The target is a DUF3194 domain-containing protein from Halobacteria.

Target sequence: MPTDDEVVATASEAAEGMIFSRYKRSAVRDLDITVGFEDGILDIDIYLNPPDDADPDPEAVVEEAIQAAESAVDELFADE

Starting nanobody, numbered sequentially along its chain: QVQLQESGGGLVQPGGSLRLSCAASGFTFSDRFMYWVRQAPEKGLEWVSTITPDSGTPYYKDSVKGRFTVSRDNAKNTLYLQMNSLKPEDAAQYYCARGSPRYGLLFYRGQGTQVTVSS

In silico complex, binder last:
């Protein structure tokens, strides 16, 4: 069974990866991803300060990042 | 298209039992974390239980541990919540969900089923 630290790292990496698949790193002014995992609940909080006139829409990108993190955690807990 | 449909709610006396069901379709049910959440009048959504993919490891809110049992039947794409020793504070609209309840957006949940506990 995955440890809490493994879950947090997996979720954080997936969320970050999704965000930087949508924005160049040099264009993002600030990004803060805080992840917790307690009682089977993934708690992810994303602060994103995107480029001026951001495209794609930052709220959509944050939503995609959350879904990517959840999917990665689903896979981590799947039986092998 | 993801669909979730809860059933099994009703009116029960304190100390009574109910079994909730959630029929799932439109996704690979066995691959996903599934959740039970509830909402009482004038309150926000409250997490109740989690079950992990496949064989499923259950997690519970402290106030329902020992009284509620979450289970899944992956062959029937169905999530269950067995609720025993019901209390007035358990009265709420109960939803099953795919996706963590912590985001303020339950990306996928059903219409809910009402549980009423009258003293």
């Amino acid at each position: 069974m995955p440890t809490d630290d493994e879950v947090v790292a997996t979720a954080s990496e997936a969320a970050e990866g999704m965000i930087f698949s949508r924005y160049k790193r040099s264009a993002v002014r600030d990004l803060d991803i805080t992840v917790g995992f307690e009682d089977g609940i993934l708690d992810i909080d994303i602060y994103l300060n995107p480029p001026d006139d951001a495209d794609p829409d930052p709220e959509a990108v944050v939503e995609e990042a959350i879904q990517a993190a959840e999917s990665a955690v689903d896979e981590l807990f799947a039986d092998e | 298209q993801v669909q979730l449909q809860e059933s099994g709610g009703g009116l029960v006396q304190p100390g009574g039992s109910l079994r909730l069901s959630c029929a799932a379709s439109g996704f690979t049910f066995s691959d996903r974390f599934m959740y039970w959440v509830r909402q009482a009048p004038e309150k926000g959504l409250e997490w109740v239980s989690t079950i992990t993919p496949d064989s499923g490891t259950p997690y519970y809110k402290d106030s329902v541990k020992g009284r509620f049992t979450v289970s899944r039947d992956n062959a029937k794409n169905t999530l269950y919540l067995q609720m025993n020793s019901l209390k007035p504070e358990d009265a709420a609209q109960y939803y099953c969900a795919r996706g963590s309840p912590r985001y303020g957006l339950l990306f996928y949940r059903g219409q809910g089923t009402q549980v009423t506990v009258s003293s």

All structures and binding effects here come from computation, not measurement.

The binder's Asp31, in CDR1, only grazes target Asp74. What does changing aspartate 31 to serine do to affinity?

Predicted affinity decreases, so the starting design remains the reference, the best so far. The variant has no reliable pose, and so faint a contact does not explain the loss.

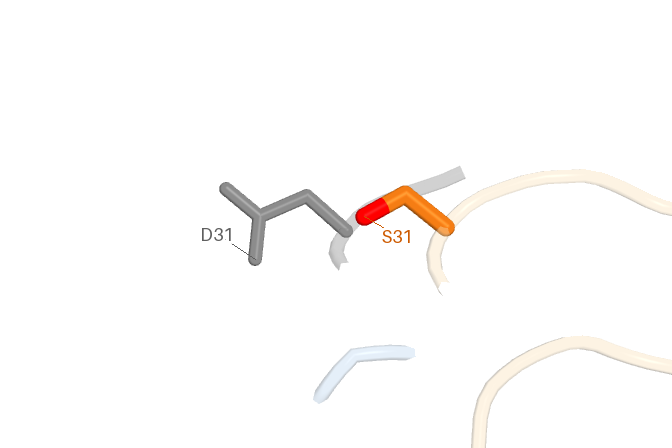
Aspartate 31 to serine, with the old side chain gray and the new one orange; target residues, blue in close-ups, are too distant to appear here. The close-ups each come from a single predicted structure, whose polar contacts are dashed; a bond that most other predictions lack is treated as absent in the text.

Binder Phe33 rests against target Phe37, Val73, Asp74 and Phe77, while binder Tyr108 brushes target Gln67. How does binding respond to phenylalanine 33 to tyrosine plus tyrosine 108 to valine?

The pair erodes predicted binding and leaves the pose uncertain. A hydroxyl may suit that largely hydrophobic patch poorly, but either substitution could be responsible.

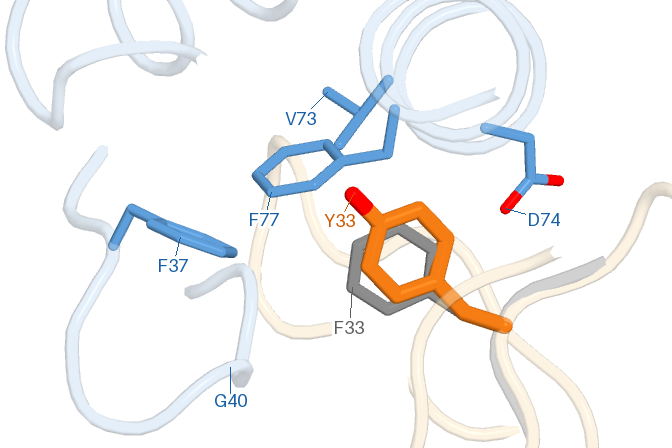
Phenylalanine 33 to tyrosine, overlaid on the reference pose, with target Phe37, Gly40, Val73, Asp74 and Phe77.

Binder Tyr35 lightly touches target Gly40, and Tyr103 in CDR3 lies against target Ile44 and Ile66. Does tyrosine 35 to arginine with tyrosine 103 to lysine raise, lower or preserve binding?

It lowers predicted binding sharply, and no dependable pose emerges. Two rings give way to charged side chains, one beside isoleucines, which plausibly costs hydrophobic packing.

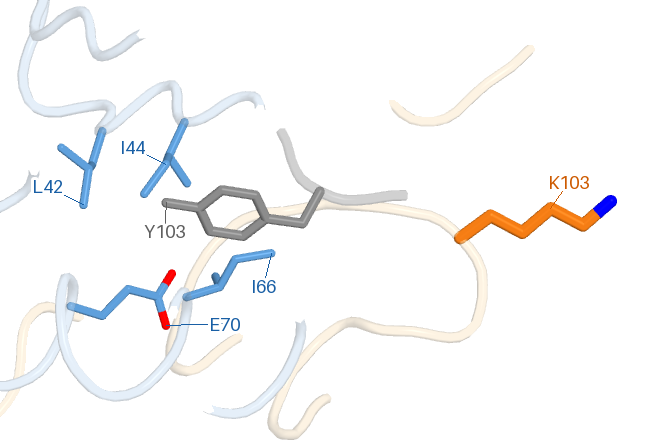
Tyrosine 103 to lysine, overlaid on the reference pose, with target Leu42, Ile44, Ile66 and Glu70.

Asp54 in CDR2 hydrogen-bonds to the backbone of target Asp79, bringing two negative charges close, and binder Asp31 skims target Asp74. Is aspartate 31 to lysine with aspartate 54 to glycine beneficial, detrimental or neutral?

Beneficial, by prediction, and this variant becomes the reference. Binder Lys31 meets target Ala78, while Gly54 makes no lasting contact. Binder Tyr35 gains a hydrogen bond to the target's Gly40 backbone and Leu105 reaches target Glu63, though Pro53 leaves target Asp74. Less repulsion from an acidic surface is the likely reason, and both substitutions could contribute.

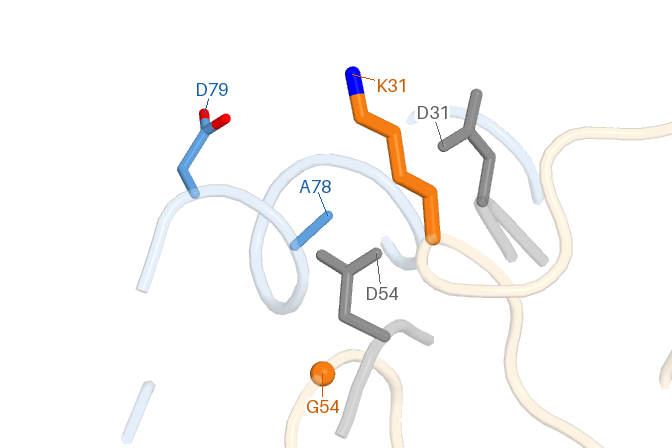
Aspartate 54 to glycine and aspartate 31 to lysine, with target Ala78 and Asp79.

Thr57 in CDR2 leans on target Met1. Does binding get better or worse with threonine 57 to asparagine?

Most likely neither: predicted binding is about the same, and the reference keeps threonine. Asparagine also touches target Met1, so either small polar residue seems to serve.

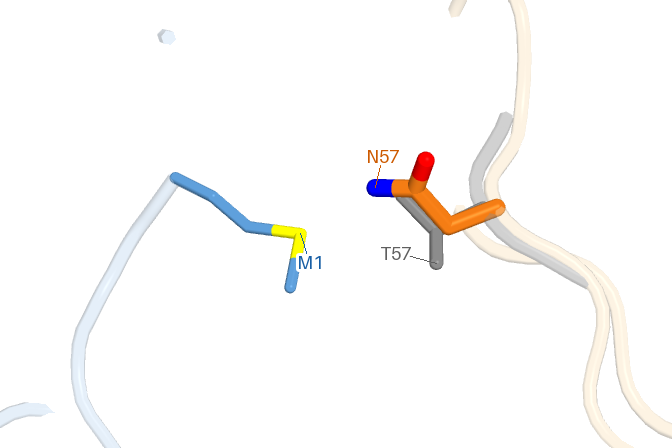
Threonine 57 to asparagine, with target Met1.

In a target loop, the Asp39 backbone hydrogen-bonds to binder Thr50, which also touches target Gly40; binder Tyr59 covers both loop residues. How do threonine 50 to histidine and tyrosine 59 to histidine together affect affinity?

Computed affinity decreases greatly, with no trustworthy pose. A ring at position 50 may crowd the loop and a smaller ring at 59 may cover it less well, though this step cannot separate the two.

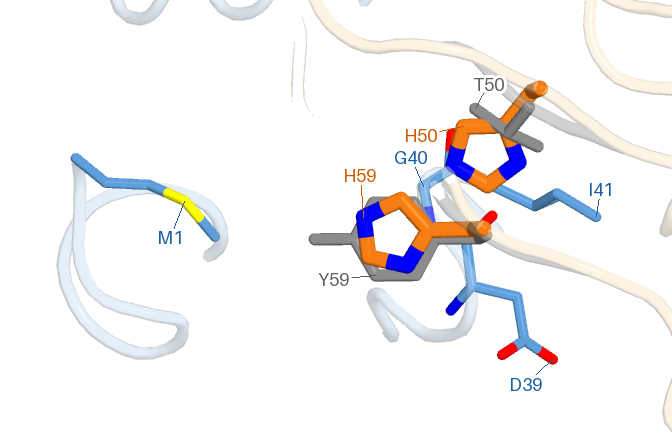
Tyrosine 59 and threonine 50 to histidine, overlaid on the reference pose, with target Met1, Asp39, Gly40 and Ile41.

Binder Arg32 forms a salt bridge with target Asp74, and binder Thr52 contacts target Phe77. What happens to binding with arginine 32 to glycine plus threonine 52 to serine?

Modelled binding erodes, and the binder cannot be placed with confidence. Losing the charge pair, the threonine methyl group or both probably loosens its hold on this helix.

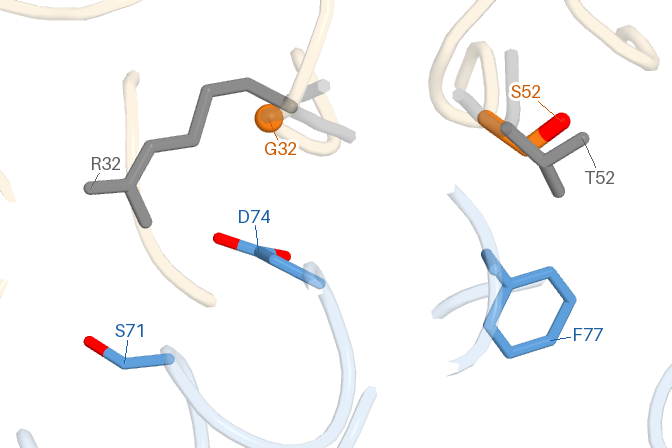
Arginine 32 to glycine and threonine 52 to serine, with target Ser71, Asp74 and Phe77.

Binder Thr57 touches target Met1, and Leu105 in CDR3 sits against target Glu63. Is binding raised, lowered or preserved by threonine 57 to asparagine with leucine 105 to proline?

Predicted binding is raised, and both substitutions enter the reference. Binder Asn57 stays on target Met1, Pro105 hardly reaches target Glu63, and Tyr35 loses its hydrogen bond to target Gly40. Since asparagine alone is neutral, proline probably supplies the gain, perhaps by stiffening CDR3; the contacts do not explain it.

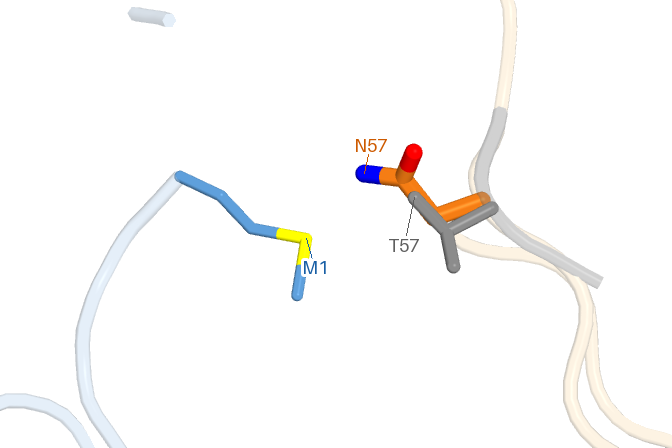
Threonine 57 to asparagine in the double variant, with target Met1.

Pro53 in CDR2 rests on target Phe77. Which word fits proline 53 to alanine: beneficial, detrimental or neutral?

Beneficial in the model, so alanine joins the reference. It contacts target Asp74 and Ala78 as well as Phe77, suggesting that a small, less constrained residue settles closer to the helix. Binder Arg32 loses packing against target Asp74 but keeps the salt bridge, and Ser100 gives up its backbone hydrogen bond to target Glu70.

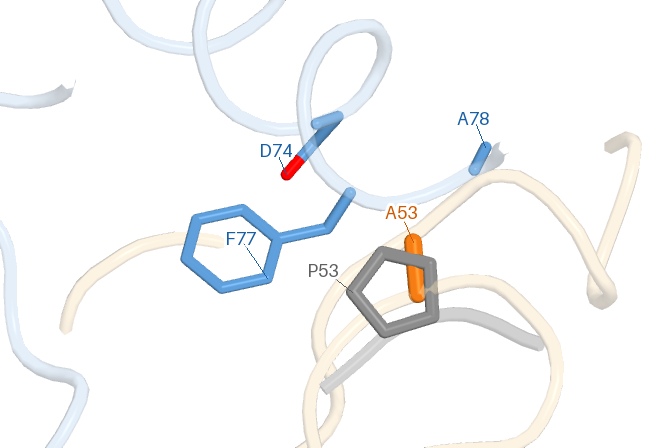
Proline 53 to alanine, with target Asp74, Phe77 and Ala78.

Binder Tyr103 lies against target Ile66. Would tyrosine 103 to glutamine make binding worse or better?

Much worse, the prediction says. Glutamine still touches target Ile66 and hydrogen-bonds to the target's Ile44 backbone. Binder Arg102 gains a salt bridge with target Asp43, while Phe33 loses its backbone hydrogen bond to target Asp74. The added polar contacts apparently cannot replace an aromatic ring on this hydrophobic spot.

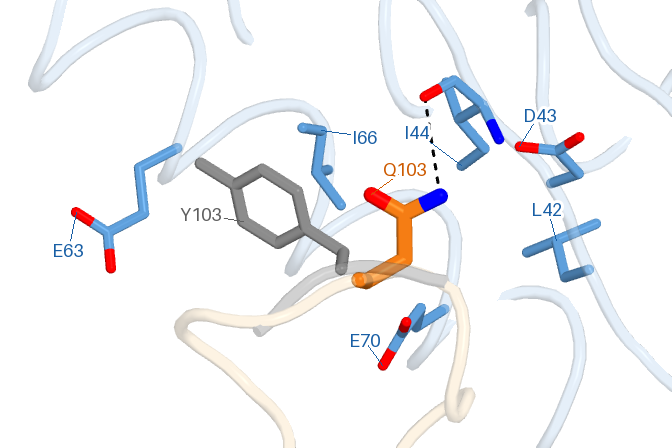
Tyrosine 103 to glutamine, with target Leu42, Asp43, Ile44, Glu63, Ile66 and Glu70.

Binder Arg32 now forms salt bridges with target Glu70 and Asp74, and Ala53 nestles against target Asp74, Phe77 and Ala78. What is the effect on affinity of arginine 32 to tyrosine with alanine 53 to glycine?

Expected affinity decreases steeply, and the pose shifts. Binder Tyr32 hydrogen-bonds to target Glu63 and touches Gln67, while binder Gly53 only grazes target Asp74. Binder Phe33 trades target Phe37 and Asp74 for Leu42 and Glu70. The lost charge and methyl group may both help hold the binder in register.

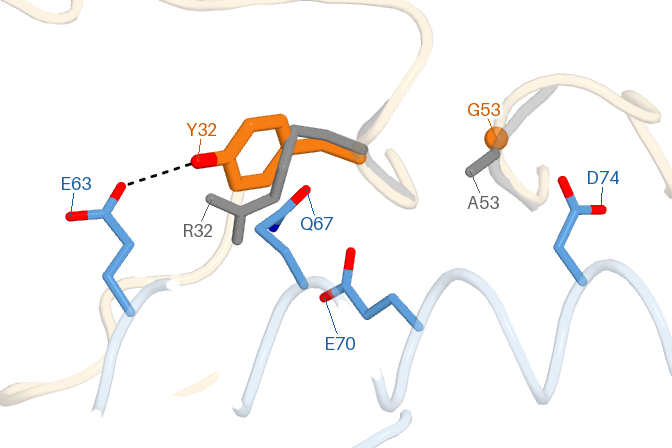
Arginine 32 to tyrosine and alanine 53 to glycine, with the old binder overlaid on the new pose, near target Glu63, Gln67, Glu70 and Asp74.

Binder Phe33 spans target Phe37, Val73, Asp74 and Phe77, and binder Tyr103 meets target Ile66. How do phenylalanine 33 to isoleucine and tyrosine 103 to isoleucine together change binding?

They erode predicted binding severely. Binder Ile33 keeps the backbone hydrogen bond to target Asp74 but packs only against Phe77, and binder Ile103 moves to target Leu42 and Ile44. Binder Tyr35 picks up target Ile41, while Ala53 loses target Asp74. Hydrophobicity alone seems insufficient without the reach of a ring.

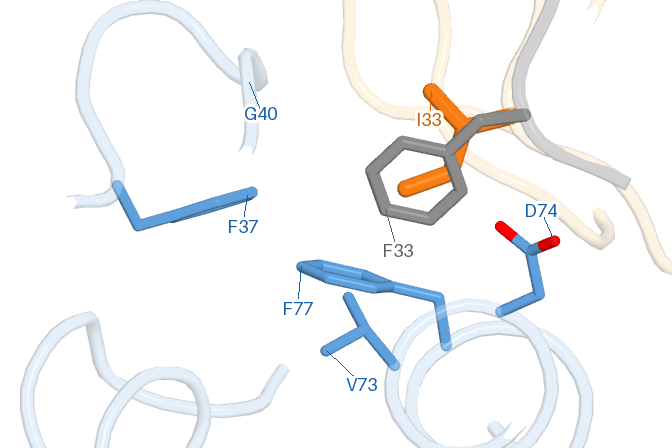
Phenylalanine 33 to isoleucine, with target Phe37, Gly40, Val73, Asp74 and Phe77.

Leu106 in CDR3 lies along target Glu63, Ile66 and Gln67, and binder Phe33 occupies its hydrophobic patch. Does phenylalanine 33 to methionine with leucine 106 to aspartate raise, lower or preserve binding?

It lowers computed binding greatly. Binder Met33 sits at target Leu42 and Glu70 instead, Ala53 loses target Phe77 and Ala78, and Asp106 lands near target Glu63 and Glu70. Both the vacated patch and repulsion between acids are plausible causes.

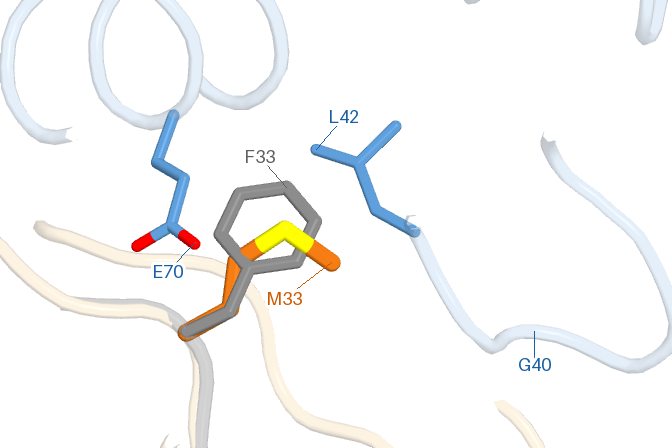
Phenylalanine 33 to methionine, with the old binder overlaid on the new pose, near target Gly40, Leu42 and Glu70.

Binder Ala53 fits against target Asp74, Phe77 and Ala78, whereas binder Pro105 just brushes target Glu63. Is alanine 53 to lysine with proline 105 to histidine beneficial, detrimental or neutral?

Strongly detrimental, as modelled. Binder Lys53 forms a salt bridge with target Asp74 and His105 hydrogen-bonds to target Asp45, but the pose moves. Binder Arg32 swaps its bridge to target Asp74 for one to Glu63, and binder Phe33 loses target Phe37 and Val73. Lysine may be too long for this site, although losing proline could also matter.

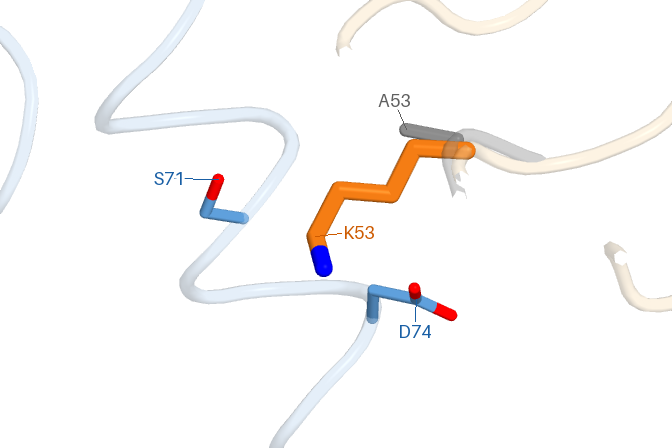
Alanine 53 to lysine, with the old binder overlaid on the new pose, near target Ser71 and Asp74.

Binder Thr50 hydrogen-bonds to the target's Asp39 backbone and touches its Gly40. Does binding get worse or better with threonine 50 to histidine alone?

Far worse, by prediction, and no reliable pose results. This substitution is damaging even with binder Tyr59 intact, probably because the ring cannot fit where threonine meets the loop backbone.

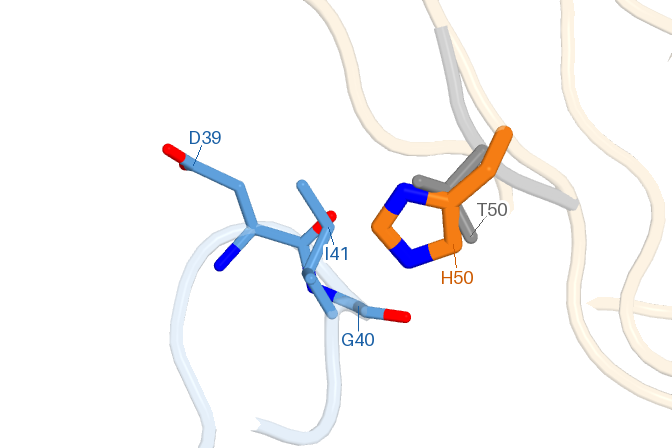
Threonine 50 to histidine, overlaid on the reference pose, with target Asp39, Gly40 and Ile41.

Binder Ala53 contacts target Asp74, Phe77 and Ala78, and binder Leu106 covers target Glu63, Ile66 and Gln67. What does alanine 53 to glycine with leucine 106 to valine do to affinity?

Predicted affinity decreases sharply. Binder Gly53 scarcely touches target Phe77, and both Val106 and Tyr103 in CDR3 lose target Ile66. Trimming two side chains likely thins the packing, and a new salt bridge from binder Lys31 to target Glu75 does not compensate.

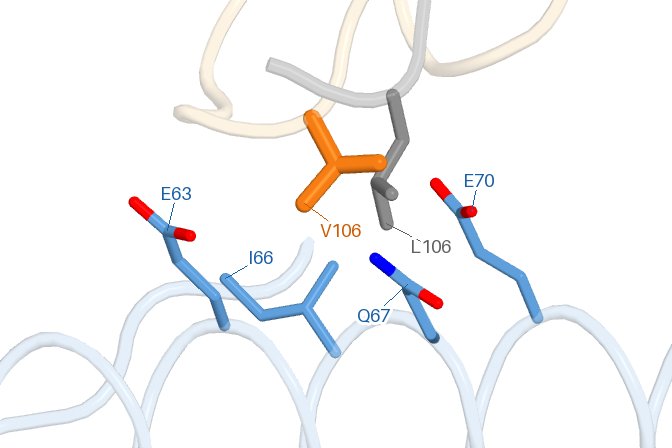
Leucine 106 to valine, with target Glu63, Ile66, Gln67 and Glu70.

The best design overall carries aspartate 31 to lysine, proline 53 to alanine, aspartate 54 to glycine, threonine 57 to asparagine and leucine 105 to proline. It is predicted to bind far better than the start, with a confidently modelled interface.

Final sequence: QVQLQESGGGLVQPGGSLRLSCAASGFTFSKRFMYWVRQAPEKGLEWVSTITAGSGNPYYKDSVKGRFTVSRDNAKNTLYLQMNSLKPEDAAQYYCARGSPRYGPLFYRGQGTQVTVSS

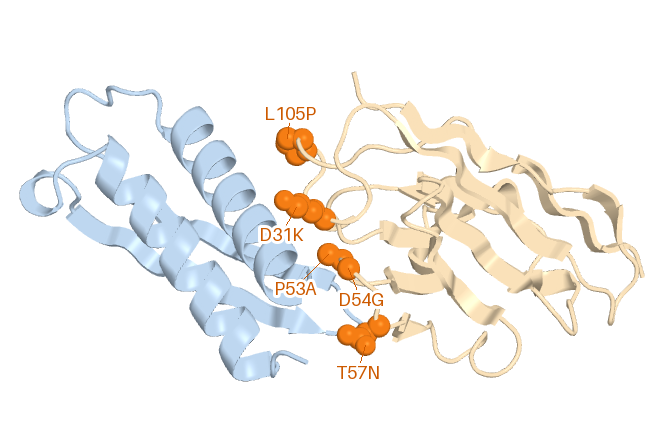
The whole final complex, target pale blue and binder pale orange, with side chains that differ from the start as orange spheres.

The predictions favor a binder that covers the hydrophobic patches of this acidic target: phenylalanine at 33 against target Phe37, Val73 and Phe77, and tyrosine at 103 and leucine at 106 around target Ile66. They favor small side chains where the fit appears close, with alanine at 53 on the helix and threonine at 50 on the loop, supported by binder Trp47 and Tyr59. Arginine at 32 complements target Glu70 and Asp74, replacing the acids at binder positions 31 and 54 helps when done together, and proline at 105 probably helps too.

The predictions argue against acids near the target's own, histidine at 50, replacing the rings at 33 and 103, and glycine or lysine at 53, though much of that evidence comes from paired substitutions. In these models, an extra hydrogen bond or salt bridge does not make up for lost hydrophobic fit.